# Refining a nanobody against a bacterial HPt domain

The target was an HPt domain-containing protein from a Rhodospirillaceae bacterium. Its site lay across helices, mixing hydrophobic surface with polar side chains. All structures and binding effects here are computed, not measured, and may be mistaken.

Target sequence: MASEPGPAIDLDHLGIYTQGNRDLELELLTMFLPNAQGYVDAMAEQAEVVHDSEAWWMSAHSLKGVSLGVGAGQLAELAEAAELLRDGAAHRRQEQIAALRSALERVRRFVAELG

Starting nanobody: EVQLVESGGGQVETGGSLRLSCQASGSISSDALMAWFRQRPGKEREFVATILIFLNYRTYGSSVKGRFTISRDNAKSTVYLQMNSLKPEDTAVYYCYANRGGYHSWGQGTQVTVSS

A model of the two together, with the target as the first chain:
Amino acid sequence: MASEPGPAIDLDHLGIYTQGNRDLELELLTMFLPNAQGYVDAMAEQAEVVHDSEAWWMSAHSLKGVSLGVGAGQLAELAEAAELLRDGAAHRRQEQIAALRSALERVRRFVAELG
Amino acid sequence: EVQLVESGGGQVETGGSLRLSCQASGSISSDALMAWFRQRPGKEREFVATILIFLNYRTYGSSVKGRFTISRDNAKSTVYLQMNSLKPEDTAVYYCYANRGGYHSWGQGTQVTVSS
Repeated sequence: MASEPGPAIDLDHLGIYTQGNRDLELELLTMFLPNAQGYVDAMAEQAEVVHDSEAWWMSAHSLKGVSLGVGAGQLAELAEAAELLRDGAAHRRQEQIAALRSALERVRRFVAELG
Repeated sequence: EVQLVESGGGQVETGGSLRLSCQASGSISSDALMAWFRQRPGKEREFVATILIFLNYRTYGSSVKGRFTISRDNAKSTVYLQMNSLKPEDTAVYYCYANRGGYHSWGQGTQVTVSS
């Protein structure tokens, strides 16, 4: 890719909601991570569906929404790309899952270092 | 799994208002995302509004932005959709949706009919 991803979490964006309160940031991110992981895992269960998958799209859409909300820009971009694979080839979905898992690990590491 | 029950649908004149409610089983403070979708006659289900419960972050479909407002009341485990300035093209079955960690839940839907 030509561009580097931004920070795992855009704390300026999240600060709109937390006003910089670190304890609140950690609380919100700790609620975010298990849900985001669940969304990716649910998508992985749909990765080999050879036709249109509403369940794939709904979890990708959900992941995009929560990622935008907390400022996880890379995850949001990858989730948006995943939405476009609703009726795509299984290998493309599997590649997207790998990218999503890598991006989620970046966020998990960021949150661990933040607290 | 979460059970979702919509209410508040009905018939209203163009320009009128309705408030839809979606009551979820259990606390909604742990839900990452709840949303409203609608299905207009002869169309596929489409996105209307999303709220991140833990953050109160909201997004809207372009056709409803400025007219509809999504909100929550965690004490009642309820999400609302305030619909103002209704138009005949808002006629649809409105569905509440939740995605708790990859588990999709849909309500059974509530009919909204906007007459000219």

Numbering is sequential along each chain, not by an antibody scheme. Of the binder's three variable loops, CDR1 touched target Asn35, Ser62 and Val66, CDR2 covered a hydrophobic patch around target Leu28 and Val70, and CDR3 supplied hydrogen bonds. Framework residues Phe37 and Trp106 rested on target Met58.

## Trial 1: Position 57

Phenylalanine in place of Tyr57, in CDR2, was expected to help and became the running best. Both rings lay against target Tyr17, Leu68 and Gly69, so this surface may prefer a ring without a polar hydroxyl. The contacts alone did not explain the gain: binder Phe54 lost target Leu28, and binder His104 lost its packing and hydrogen bond with target Ala55.

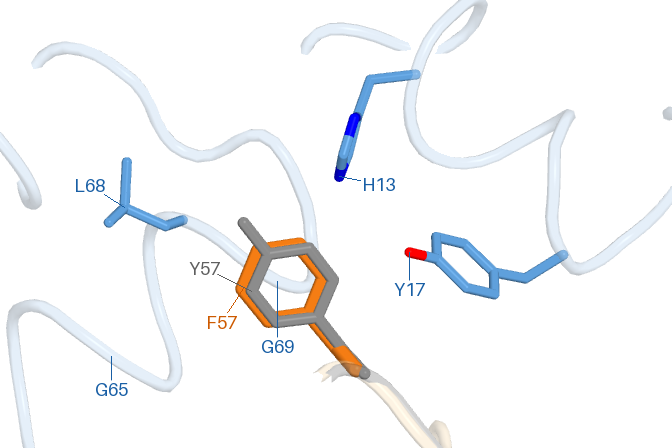
Phenylalanine (orange) in place of Tyr57 (gray), with target Tyr17, Leu68 and Gly69 (blue). Here and below, any dashes link polar atoms that lie close in one sampled model; some don't hold up in repeat predictions, and the text doesn't count them.

## Trial 2: Position 57

Leucine in place of Phe57 was expected to hurt badly. The variant could not be placed confidently on the target. A branched side chain probably covers target Tyr17, Leu68 and Gly69 less well than a flat ring.

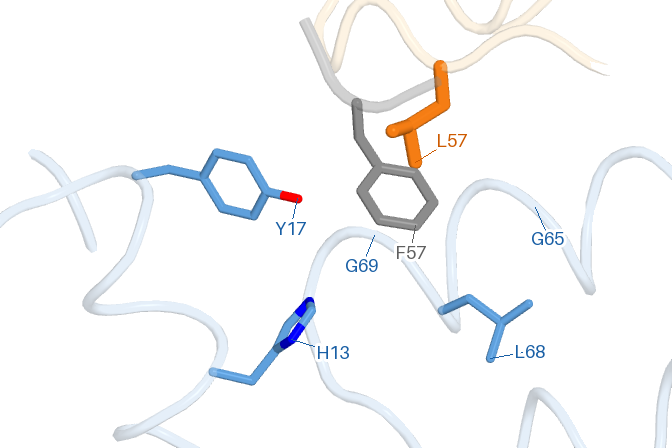
Leucine in place of Phe57, with target Tyr17, Leu68 and Gly69.

## Trial 3: Position 97

In CDR3, isoleucine in place of Tyr97 was expected to hurt greatly. Tyrosine had leaned on target Met58 and hydrogen-bonded to target Ser62. No reliable complex emerged, perhaps because isoleucine has neither the reach nor the hydroxyl.

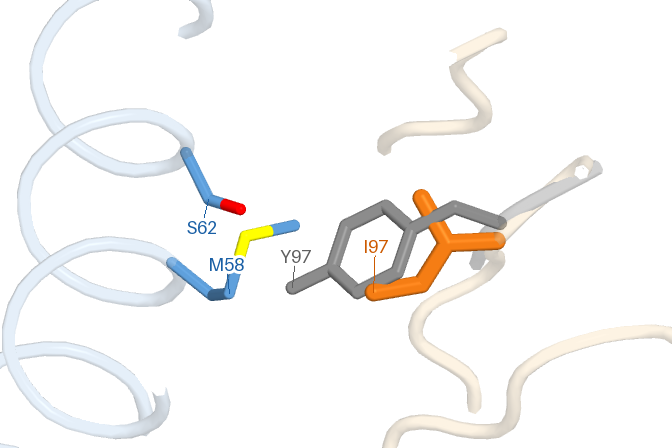
Isoleucine in place of Tyr97, overlaid on the earlier pose, with target Met58 and Ser62.

## Trial 4: Position 101

Threonine in place of Gly101, also in CDR3, was expected to hurt severely. Glycine's backbone had hydrogen-bonded to target Asn35. The new pose was uncertain, but threonine branches close to the backbone and may have strained the loop.

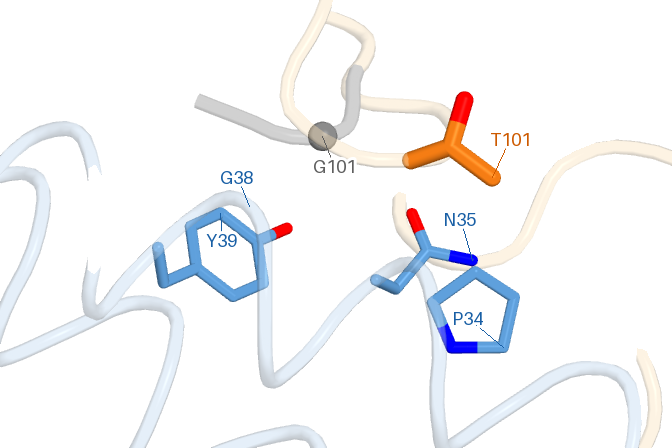
Threonine in place of Gly101, with target Pro34 and Asn35.

## Trial 5: Position 99

With glutamine in place of Asn99 in CDR3, predicted binding suffered greatly. Asparagine had nestled against target Tyr39 and Ser62, hydrogen-bonding to both, to Tyr39 through its own backbone. Glutamine offers the same amide on a longer arm yet gave no dependable pose, suggesting that length mattered.

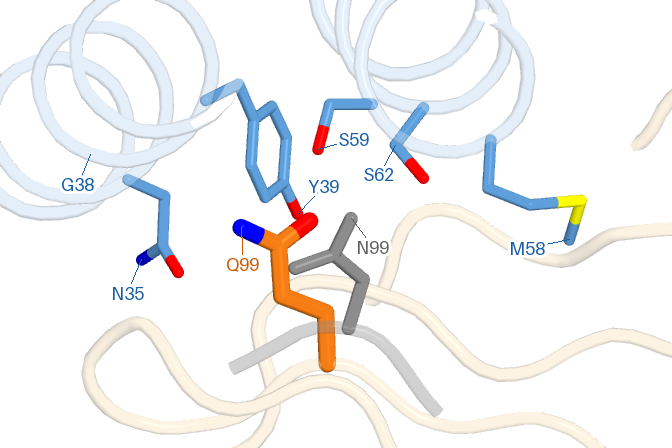
Glutamine in place of Asn99, overlaid on the earlier pose, with target Tyr39 and Ser62.

## Trial 6: Position 101

Aspartate in place of Gly101 was expected to hurt a great deal. Without a trustworthy pose, the fate of the backbone bond to target Asn35 was unknown. A negative charge held so near the interface may have been costly.

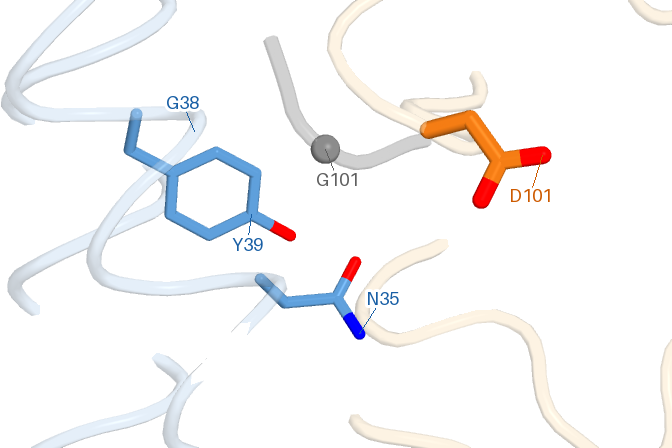
Aspartate in place of Gly101, overlaid on the earlier pose, with target Asn35 and Tyr39.

## Trial 7: Position 101

Serine in place of Gly101 was expected to hurt, though less than threonine or aspartate. It kept the backbone bond to target Asn35 and added a side-chain bond to that residue. The contacts did not explain the setback, a reminder that an extra hydrogen bond need not repay the water it displaces.

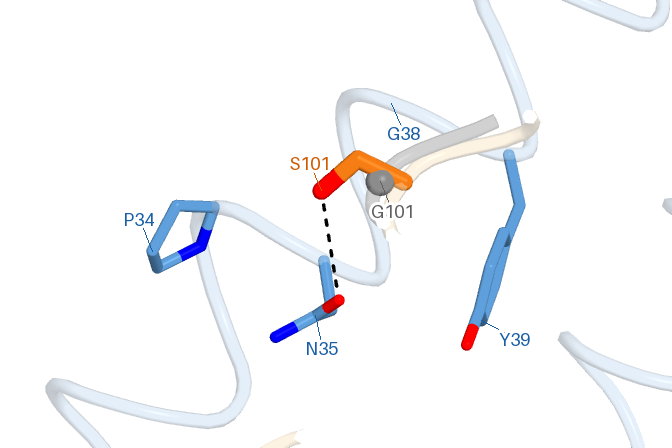
Serine in place of Gly101, with target Pro34 and Asn35.

## Trial 8: Position 104

Glycine in place of His104, late in CDR3, was expected to hurt sharply. Histidine had packed against target Met58 and Ser59 and hydrogen-bonded to the latter. Losing that side chain, and perhaps loosening the loop, could explain why no convincing complex was found.

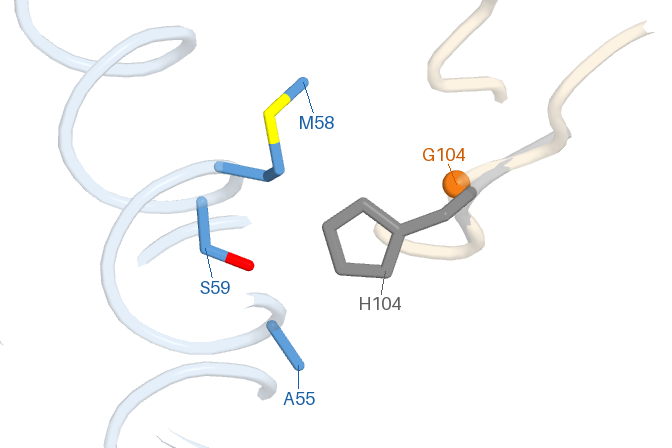
Glycine in place of His104, with target Ala55, Met58 and Ser59.

## Trial 9: Position 52

Valine in place of Leu52, in CDR2, was expected to help, and it joined Phe57 in the running best. Leucine had touched target Gly65 and Val66, whereas valine kept only the latter. Binder Phe54 regained target Leu28, so the smaller side chain may have let the loop settle better.

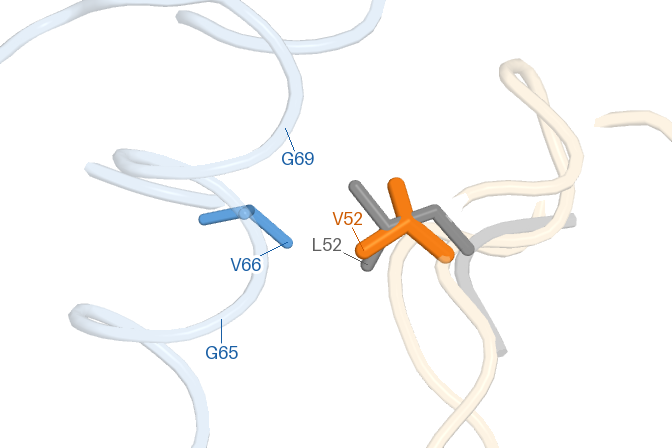
Valine in place of Leu52, with target Gly65 and Val66.

## Trial 10: Position 33

In CDR1, alanine in place of Leu33 was expected to hurt badly. Leucine had spanned target Ser62 and Val66. The variant's placement was unresolved, but a lone methyl group probably could not fill that space.

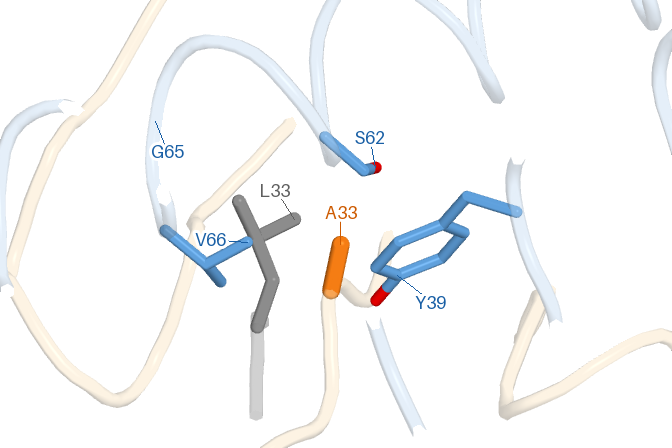
Alanine in place of Leu33, with target Ser62 and Val66.

## Trial 11: Positions 29, 31, 100 and 101

CDR1 received tyrosine in place of Ser29 and glycine in place of Asp31, and CDR3 threonine in place of Arg100 and leucine in place of Gly101. Together they were expected to help, and all entered the running best.

Binder Leu101 kept the backbone bond to target Asn35 and added packing against target Pro34 and Asn35. Binder Tyr29 and Gly31 made no lasting contact, and Thr100, like the arginine before it, only grazed target Asn35. Relative to the preceding running best, binder Tyr97 gained a hydrogen bond to target Ser62, while binder His104 lost packing against target Ser59. Leucine's nonpolar contact was a plausible contributor, but no substitution was isolated.

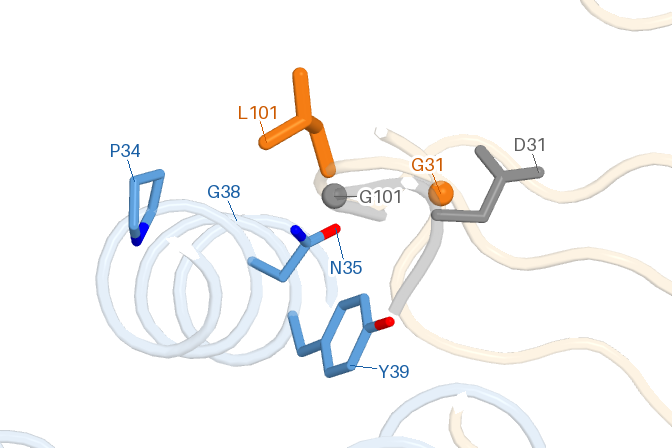
Leucine in place of Gly101 and glycine in place of Asp31, with target Pro34 and Asn35.

## Trial 12: Positions 30, 33, 54 and 57

Lysine in place of Ser30, isoleucine in place of Leu33, methionine in place of Phe54 and leucine in place of Phe57 were together expected to hurt greatly. Position 30 still made no steady contact, while position 33 lost target Val66, position 54 lost target Leu28 and Val70, and position 57 lost target Leu68. Binder Tyr97's bond to target Ser62 also vanished. The thinner packing suggested that shape mattered as well as hydrophobicity.

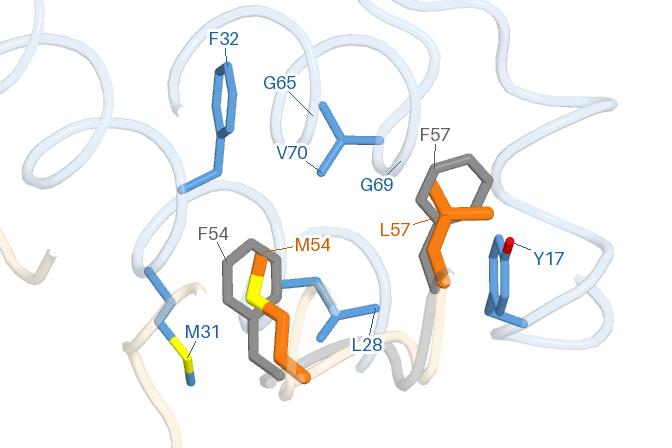
Methionine in place of Phe54 and leucine in place of Phe57, with target Leu28, Phe32 and Gly69.

## Trial 13: Positions 32, 33, 97 and 101

This trial put tyrosine in place of Ala32, lysine in place of Leu33, leucine in place of Tyr97 and threonine in place of Leu101. The set was expected to hurt severely and gave no reliable pose. Crowding at target Asn35, where alanine had fitted, a charge beside target Val66, or lost contacts with target Ser62 and Pro34 could each have contributed.

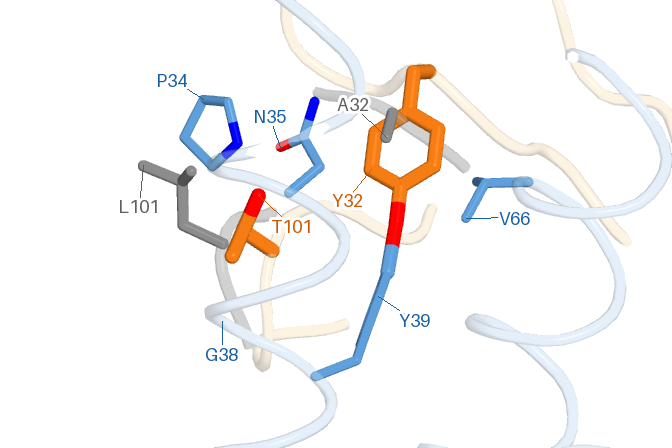
Threonine in place of Leu101 and tyrosine in place of Ala32, with target Pro34 and Asn35.

## Trial 14: Positions 30, 99, 100 and 104

Aspartate in place of Ser30, alanine in place of Asn99, arginine in place of Thr100 and glycine in place of His104 were jointly expected to hurt badly. Binder Ala99 kept its packing and backbone bond with target Tyr39 but lost target Ser62, and binder Tyr97 stopped bonding to that serine. Glycine gave up histidine's contacts with target Ala55, Met58 and Ser59. The new charged residues merely brushed the target, apparently compensating little.

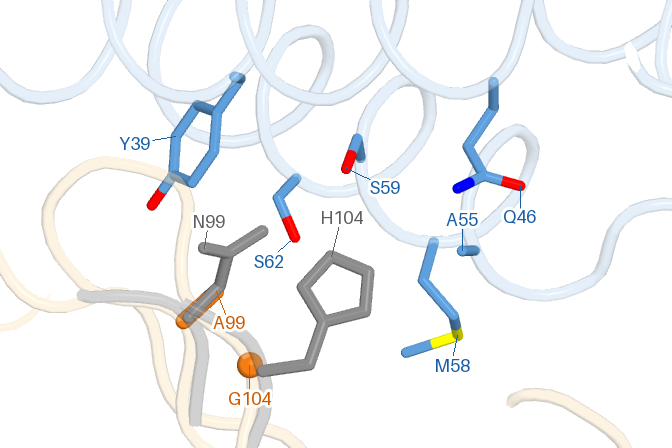
Alanine in place of Asn99 and glycine in place of His104, with target Tyr39, Ser59 and Ser62.

## Trial 15: Positions 33, 57, 99 and 104

Next came alanine in place of Leu33, leucine in place of Phe57, alanine in place of Asn99 and glycine in place of His104, a combination expected to hurt greatly. No dependable complex emerged. Every loop had lost bulk at a contact position, probably leaving too little to hold the target.

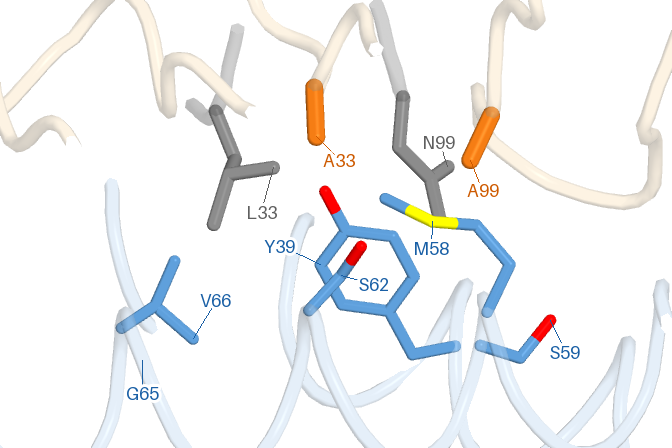
Alanines in place of Asn99 and Leu33, with target Tyr39, Ser62 and Val66.

## Trial 16: Positions 33, 57, 101 and 104

Alanine in place of Leu33, asparagine in place of Phe57, lysine in place of Leu101 and tyrosine in place of His104 were expected to hurt severely as a group. The pose was uncertain. Packing against target Val66, Leu68 and Pro34, or the bond to target Ser59, may have suffered, but the effects were inseparable.

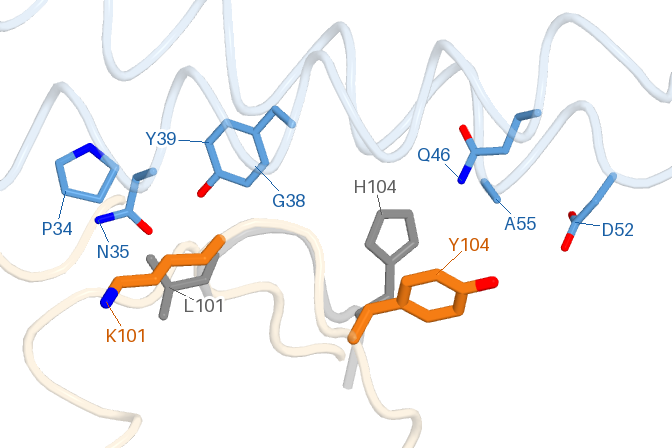
Lysine in place of Leu101 and tyrosine in place of His104, with target Pro34, Asn35 and Ala55.

## Trial 17: Positions 29, 32, 57 and 102

The binder took histidine in place of Tyr29, methionine in place of Ala32, leucine in place of Phe57 and leucine in place of Gly102. This was expected to hurt sharply, and placement was unresolved. Leu57 had already fared badly alone. Added bulk may also have crowded target Asn35, beside binder Ala32, or target Gly38, Tyr39 and Ala42, which binder Gly102 had skimmed.

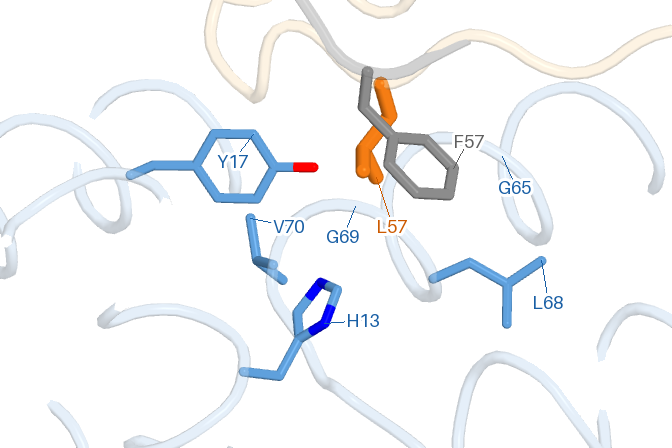
Leucine in place of Phe57, overlaid on the earlier pose, with target Tyr17, Leu68 and Gly69.

## Trial 18: Position 101

Arginine in place of Leu101 was expected to hurt. It preserved the packing against target Pro34 and Asn35 and the backbone bond, so local contacts did not explain the decline. Farther away, binder Tyr97 lost its bond to target Ser62 and binder His104 lost target Ala55, hinting at a shift in CDR3.

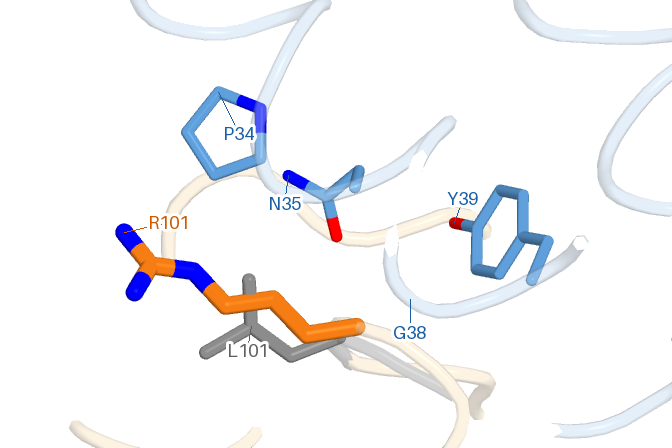
Arginine in place of Leu101, with target Pro34 and Asn35.

## The final design and the target's preferences

The overall best came from trial 11 and was predicted to bind far better than the start, with a confidently modelled interface. Its new residues were Tyr29, Gly31, Val52, Phe57, Thr100 and Leu101.

Final sequence: EVQLVESGGGQVETGGSLRLSCQASGSIYSGALMAWFRQRPGKEREFVATIVIFLNFRTYGSSVKGRFTISRDNAKSTVYLQMNSLKPEDTAVYYCYANTLGYHSWGQGTQVTVSS

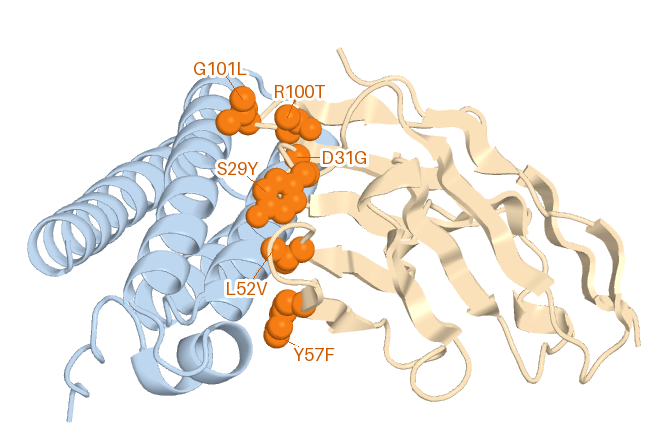
The final complex, with the target pale blue, the binder pale orange and side chains changed from the start as orange spheres.

The predictions favored well-fitted hydrophobic side chains in CDR1 and CDR2: Leu33 and the compact Val52 on target Val66, Phe54 and Leu55 around target Leu28 and Val70, and an aromatic Phe57 over target Leu68 and Gly69. In CDR3 they favored residues that both pack and hydrogen-bond: Tyr97 and Asn99 at target Ser62, and His104 at target Met58 and Ser59. Untested framework contacts included aromatic packing around target Met58 and a salt bridge from binder Arg45 to target Glu54.

At binder position 101, the predictions preferred glycine to serine, threonine or aspartate, and leucine, which arrived with other substitutions, to arginine. Elsewhere in the binder, they favored avoiding aliphatic replacements for the rings at 57 and 97, a longer amide at 99, and any stripping back of Leu33 or His104.